Nanobody mutations against the protease Prp

The nanobody covers one face of a helix, a neighbouring strand and the loop between them on Prp, a ribosomal processing cysteine protease from Bacillota. All structures and binding outcomes here are computed, and none has been tested by experiment.

Target sequence: MVSILIKRDLSGLLCGFTCSGHADYSDKGFDIVCSGISALTQTTLLALNQLVDLELQVEAEPKTGFLDCKWSPDDPLKQAQADLLVGAMRLGLSEIQKLYPKNLKLLEVEV

Starting nanobody: EVQLVESGGGVVQPGGSLRLSCVASRITYSILIMAWYRQTPGNQRDWLATIHIMGGTEYADSVKGRFTVSRDNAKNTVYLQMNSLRPEDTALYYCRDDNKGYWGQGTLVTVSS

Modelled complex:
């Protein structure tokens, strides 16, 4: 199971997300659920960095499938762009969760 | 102002090996994609290898099987292991933050007998 936590600060502003675990849908290299989750999360990571130009703090452990991304939500224009990109990621992940509820858990948390 | 510093260049005989390092300093963000390039006099910089923060790698056909890129995220360091070196590998080697477009200063590798 992959767990994805979308993080908001105490003011309700998006400030990060964490991806951990493995989808366990099929053998590695053939896991379409894992591939779909990876495409959504990594595309969003790149877009926040390159298109929004956020200063991201990223912790990554490829062997365990761990990815933690966070930023300071202190620029309203960049934050609006981040909200849109993370919102698109959430929509895609939500559809995966509906189809494969044993393989993906999507949560929102306050930090 | 990110600063990328390559090291590990030097003179080696054909068939030899070298390990290059690239250390990122003065950084306020995590570098998602790091790449290695090389340049010979009078030519454009040629892409060699790319490594993503999650460990994905890609190689140019000219170095595939001989060169291995790796990274240590905790040290903000990327490595290029170069094996089975040939005279045509003689070049100035650069690392680059491929997302933000920042270049290092380069380290010279000379393969000669």
């Amino acid at each position: 199971m992959v767990s994805i936590l979308i993080k908001r600060d105490l003011s309700g502003l998006l400030c990060g997300f964490t991806c951990s675990g493995h989808a366990d849908y099929s053998d590695k290299g053939f896991d379409i659920v894992c591939s779909g989750i990876s495409a959504l999360t990594q595309t969003t990571l790149l877009a926040l960095n390159q298109l929004v130009d956020l200063e991201l703090q990223v912790e990554a452990e490829p062997k365990t499938g761990f990815l933690d991304c966070k930023w300071s939500p202190d620029d309203p224009l960049k934050q609006a762009q981040a909200d849109l990109l993370v919102g698109a990621m959430r929509l895609g992940l939500s559809e995966i969760q509906k189809l494969y509820p044993k393989n993906l858990k999507l949560l929102e948390v306050e930090v | 102002e990110v600063q990328l510093v390559e090291s590990g260049g030097g003179v080696v005989q054909p068939g030899g090996s070298l390990r290059l390092s690239c250390v990122a300093s003065r950084i306020t963000y995590s570098i998602l994609i790091m790449a290695w390039y090389r340049q010979t006099p009078g030519n454009q910089r040629d892409w060699l290898a790319t490594i993503h923060i999650m460990g994905g790698t890609e190689y140019a056909d000219s170095v595939k099987g001989r060169f291995t890129v790796s990274r240590d995220n905790a040290k903000n360091t990327v490595y290029l292991q170069m094996n089975s070196l040939r005279p045509e590998d003689t070049a100035l080697y650069y690392c680059r933050d491929d997302n933000k477009g920042y270049w290092g200063q380069g380290t010279l590798v000379t393969v000669s007998s």

Numbering runs sequentially along each chain, with no antibody scheme. At the start, the binder's CDR1 reaches the target's strand around V58 and the helix at L45, L46 and N49. CDR2 meets Q42, V58, A60 and L67, and CDR3 meets Q50 and D53. Every mutation is in the binder, and each trial is made on the running best and compared with it.

Trial 1. The predicted outcome of I31→L + H52→L + D98→E is a gain in binding, and all three are carried forward. None of the new side chains holds a steady contact, and of the old ones only H52 grazed the target, at Q42 and L46. Elsewhere, the binder's I53 shifts from V58 to L46, its M54 gains G65, and its N99 hydrogen-bonds to the L46 backbone. Its S30 loses a main-chain bond with L56, and its L32 leaves L46. The benefit appears indirect and cannot be assigned to one mutation.

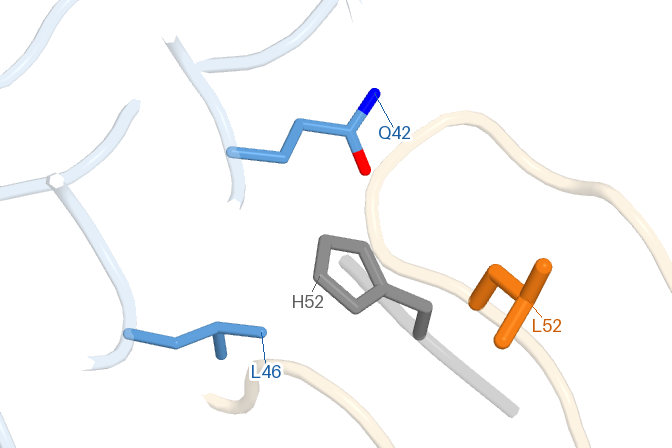
H52→L, with the old side chain in gray, the new one in orange and target residues Q42 and L46 in blue. These views use one predicted model apiece and draw its polar contacts as dashes; some don't hold up in repeat predictions, and the text doesn't count them.

Trial 2. If we introduce K100→T, we see much looser predicted binding. In CDR3, K100 rests against the target's N49 and forms a salt bridge with D53. Threonine is short and uncharged, and the variant finds no reliable placement, which suggests that lysine's reach and positive charge matter here.

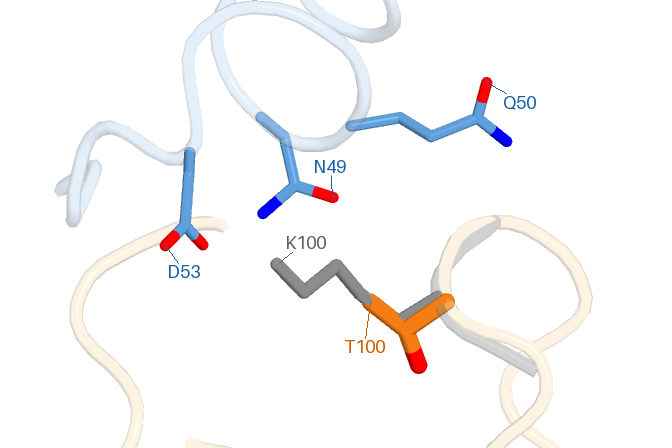
K100→T laid onto the earlier design's pose, near target N49, Q50 and D53.

Trial 3. For this binder, I53→V + N99→R is predicted to hinder binding severely. The binder's I53 and N99 both lie against the target's L46, and N99 also hydrogen-bonds to the L46 backbone, N49 and Q50. No dependable complex emerges. Valine shortens a hydrophobic contact and arginine may be too long for asparagine's close polar fit, so either could be responsible.

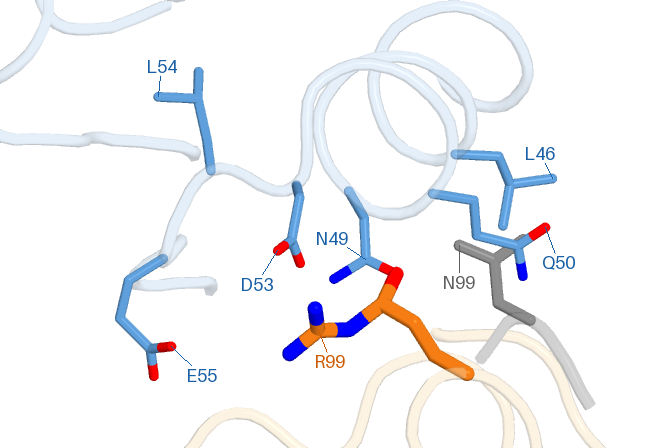
N99→R beside target L46, N49, Q50 and D53.

Trial 4. With M54→Y, the predicted affinity falls sharply. This CDR2 methionine nestles against the target's G65 and L67, while the tyrosine variant cannot be positioned with confidence. A flexible chain can probably follow this surface in a way that a broad, rigid ring cannot.

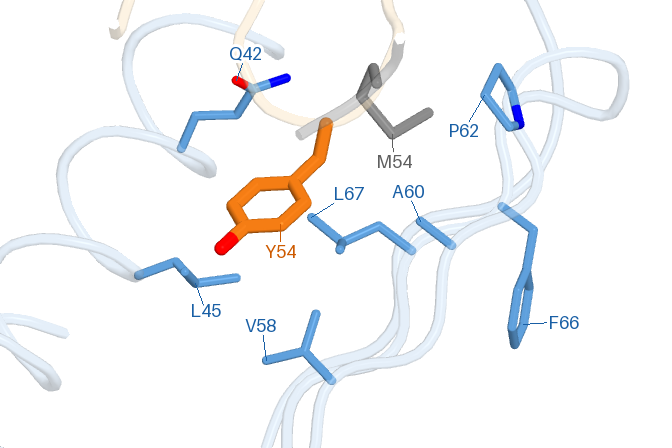
M54→Y among target Q42, A60, P62, F66 and L67.

Trial 5. The R26→I + T28→V + S30→D variant is expected to bind far less strongly. In the running best, these CDR1 residues line the target's loop and strand: R26 pairs with E55, T28 makes a backbone hydrogen bond to Q57, and S30 touches V58 and bonds to its backbone. The variant has no convincing binding mode. Removing a positive charge and adding a negative one near acidic E55 may contribute, but the effects are not separated.

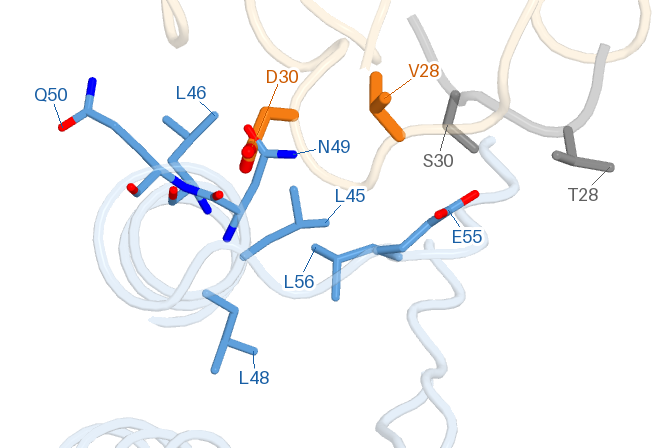
S30→D and T28→V laid onto the earlier design's pose, near target N49, E55 and L56.

Trial 6. The computed outcome of S30→A is a large loss of binding. Alanine lacks only the hydroxyl with which serine bonds to the target's V58 backbone, yet the complex becomes uncertain. That hydrogen bond probably helps anchor CDR1 on the strand.

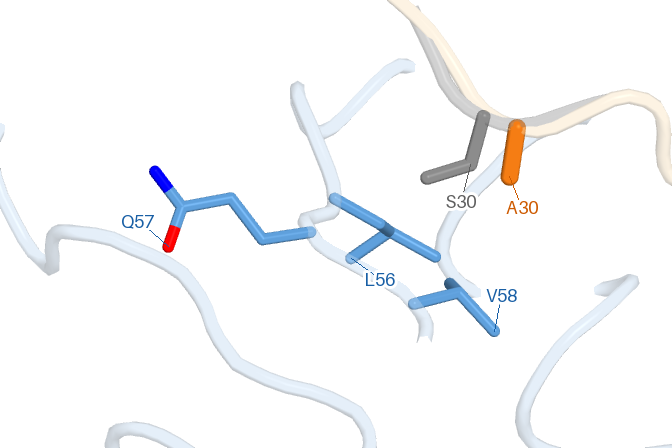
S30→A beside target L56, Q57 and V58.

Trial 7. If we introduce S30→V + I53→Q + K100→Y, modelled binding is far looser, with no trustworthy fit. Valine cannot repeat serine's bond to the target's V58, glutamine puts a polar group where isoleucine met L46, and tyrosine has no positive charge for D53. Each CDR is altered, and any of these could explain the loss.

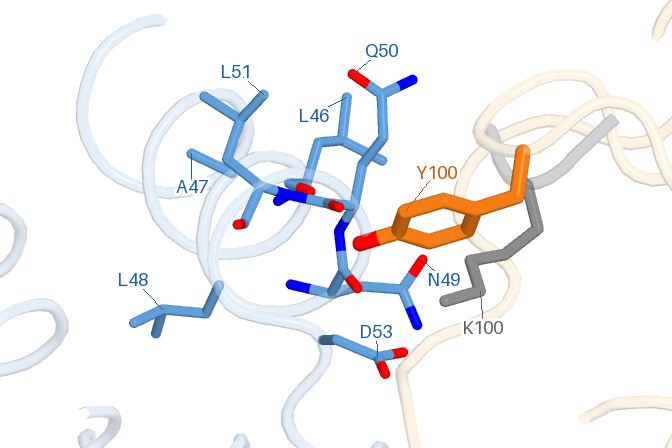
K100→Y laid onto the earlier design's pose, near target N49, Q50 and D53.

Trial 8. For this binder, R26→G + L32→V greatly hinders predicted binding, leaving its position on the target unresolved. Glycine removes the side chain that paired with the target's E55. L32 bridges helix and strand by touching the target's L45, N49 and V58, and valine may be too short to span them. The two effects cannot be told apart.

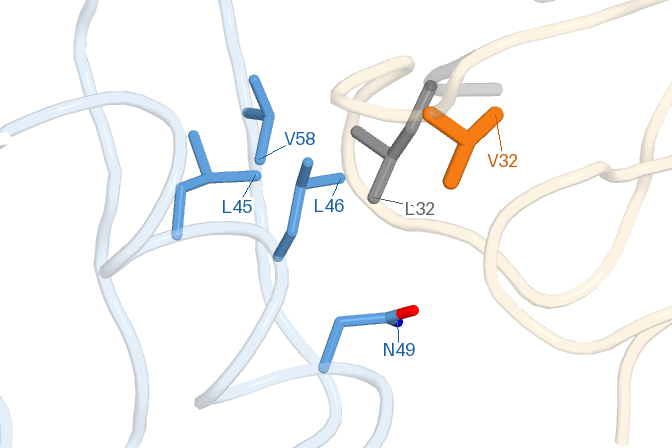
L32→V laid onto the earlier design's pose, among target L45, L46, N49 and V58.

Trial 9. With R26→Y + G55→P + K100→G, the computed affinity drops steeply and no clear docking remains. The arginine and lysine that formed salt bridges with the target's E55 and D53 are both gone. Proline also constrains CDR2 where the binder's G55 brushed the target's P62. The lost charges are a plausible cause, though proline may add to it.

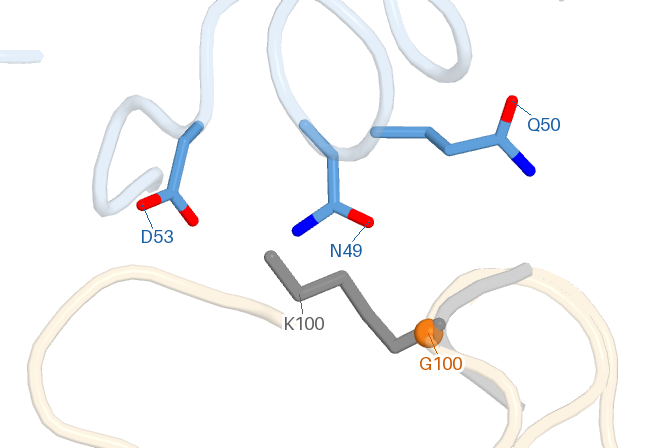
K100→G laid onto the earlier design's pose, near target N49, Q50 and D53.

Trial 10. The T28→V + L32→H + I33→Y variant is predicted to bind much less strongly and has no settled orientation. The binder's T28 bonded to the target's Q57 through its backbone, which valine could in principle still do. Its L32 and I33 covered a largely hydrophobic patch of L45, L46 and V58. Rigid, partly polar rings may fit there poorly, although neither is tested alone.

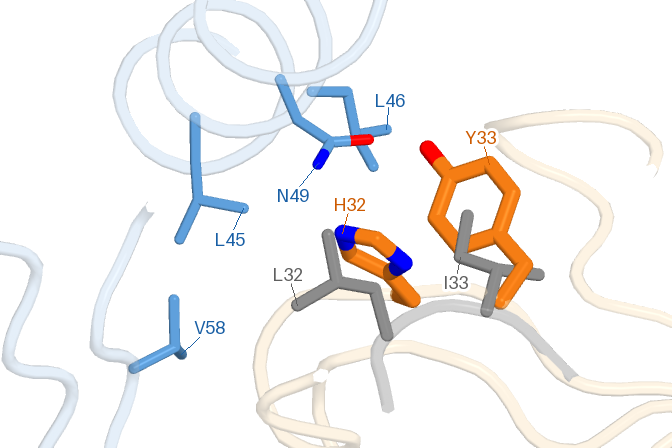
L32→H and I33→Y laid onto the earlier design's pose, near target L45, L46, N49 and V58.

Trial 11. The modelled outcome of T28→I + N99→R is a heavy loss of binding, without a credible complex. Isoleucine adds nonpolar bulk near the target's Q57, and arginine replaces the compact amide that bonded to the helix around L46 and N49. Arginine's appearance in trial 3 as well makes it a suspect, but it has a companion mutation both times.

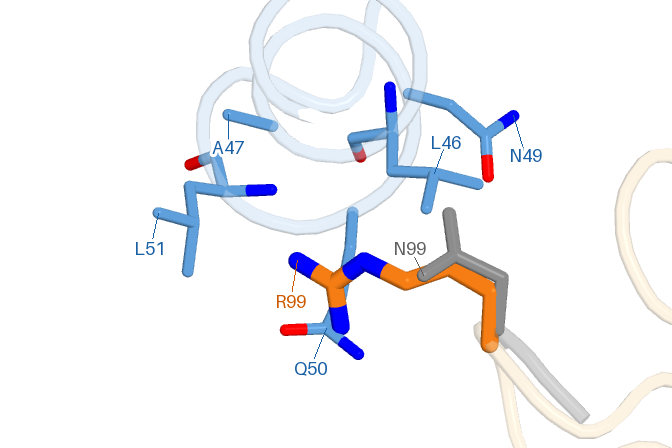
N99→R laid onto the earlier design's pose, beside target L46, N49 and Q50.

Trial 12. If we introduce T28→V + S30→G, the prediction is much looser binding and no reliable arrangement. Valine swaps threonine's hydroxyl for a methyl group near the target's Q57. Glycine removes the side chain that touched and hydrogen-bonded to V58, which, given trial 6, may be sufficient.

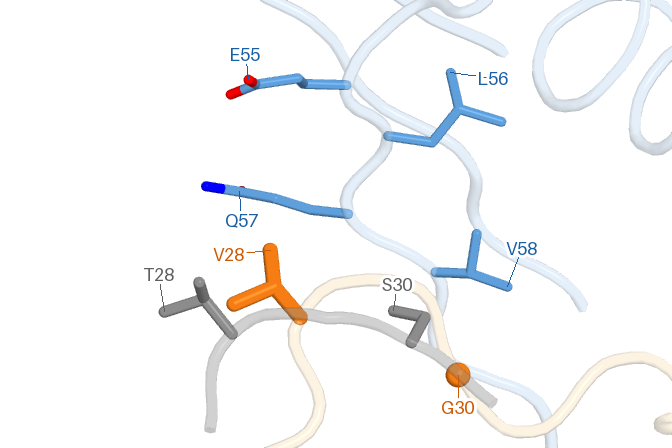
T28→V and S30→G along target E55, L56, Q57 and V58.

Trial 13. For this binder, S30→G alone is predicted to hinder binding badly, again leaving the placement uncertain. The loss in trial 12 therefore does not require T28→V. Like alanine, glycine has no side-chain hydrogen bond to offer the target's V58 backbone, and it may also make CDR1 more mobile.

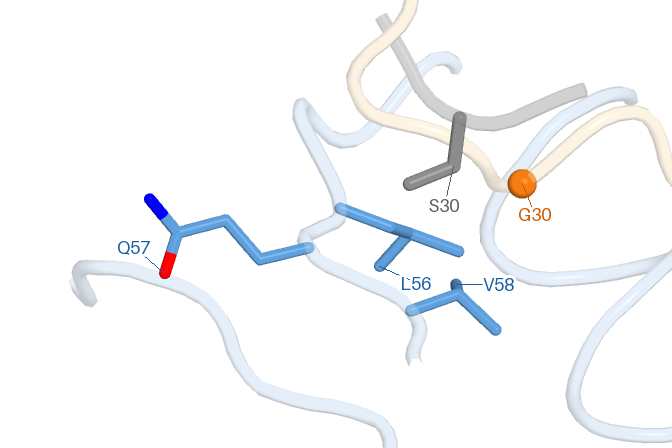
S30→G beside target L56, Q57 and V58.

Trial 14. With L52→R, the predicted affinity rises, and the variant becomes the running best. Neither leucine nor arginine at this CDR2 position keeps a steady contact with the target, so the contacts do not explain the gain.

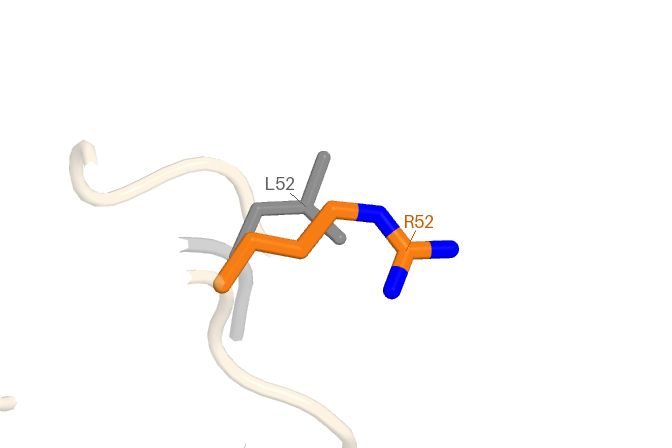
L52→R, with no target residue close enough to be drawn.

Trial 15. The G55→V variant is expected to bind less strongly and is set aside. Valine, like glycine, only skims the target's P62. The binder's I53 moves from L46 to V58 and A60, and its L32 regains L46. These shifts do not clearly explain the loss, but valine may restrict a CDR2 backbone shape that glycine allows.

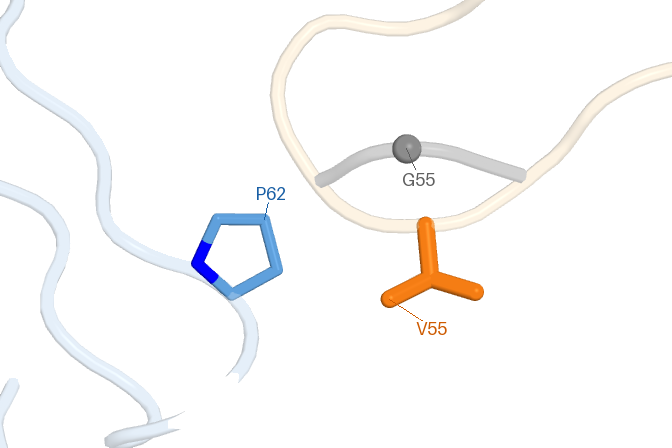
G55→V beside target P62.

Trial 16. The predicted outcome of S30→N + I33→M is a gain in binding, and both are kept. Serine had been bonding to the backbones of the target's L56 and V58. Asparagine keeps the L56 bond and still leans on V58, while methionine takes over isoleucine's contact with L46. Elsewhere, the binder's L32 gains L46, its M54 gains Q42, and its I53 trades L46 for A60. Its T28 and N99 lose hydrogen bonds to E55 and Q50, respectively. Neither mutation can be credited alone, but asparagine's side chain can donate a hydrogen bond like serine's, unlike the other residues tried at position 30.

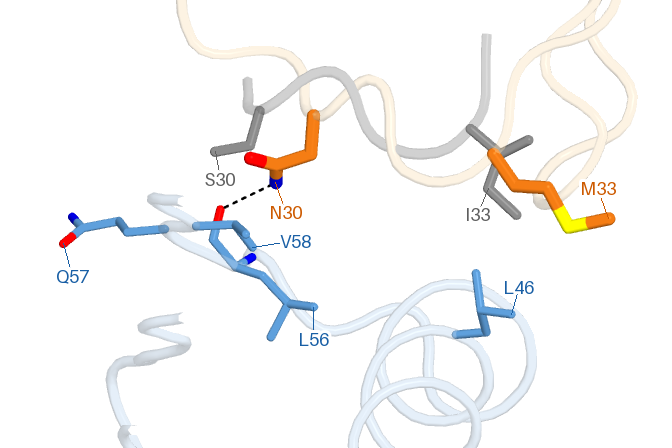
S30→N and I33→M near target L46, L56, Q57 and V58.

The best design overall is that of trial 16, carrying S30→N + I31→L + I33→M + H52→R + D98→E. It is predicted to bind far better than the starting nanobody, with moderate confidence in the modelled interface.

Final nanobody: EVQLVESGGGVVQPGGSLRLSCVASRITYNLLMMAWYRQTPGNQRDWLATIRIMGGTEYADSVKGRFTVSRDNAKNTVYLQMNSLRPEDTALYYCRDENKGYWGQGTLVTVSS

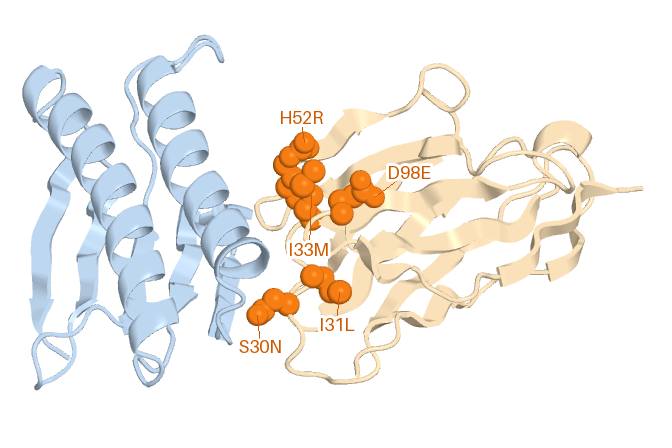
The whole final complex, with the target in pale blue, the binder in pale orange and side chains that differ from the start as orange spheres.

Against this target, the predictions favor a hydrophobic centre held by polar anchors. Nonaromatic side chains at binder positions 32 and 33, here leucine and methionine, cover the target's L45, L46 and V58. The binder's I53 meets A60, and its flexible M54 spreads over Q42, P62, G65, F66 and L67. Position 30 appears to need a small, neutral hydrogen-bond donor for the backbone around L56 and V58, with framework N73 bonding further along at A60. On the helix side, the predictions favor asparagine at binder position 99 and lysine at 100, the latter paired with the target's D53. Arginine is preferred to leucine at 52 for reasons the contacts do not show.

Single mutations argue against alanine or glycine at binder position 30, tyrosine at 54, valine at 55 and threonine at 100. Replacing R26 or T28, putting rings at 32 and 33, and placing arginine at 99 are also disfavored in the predictions, but only in combination with other changes.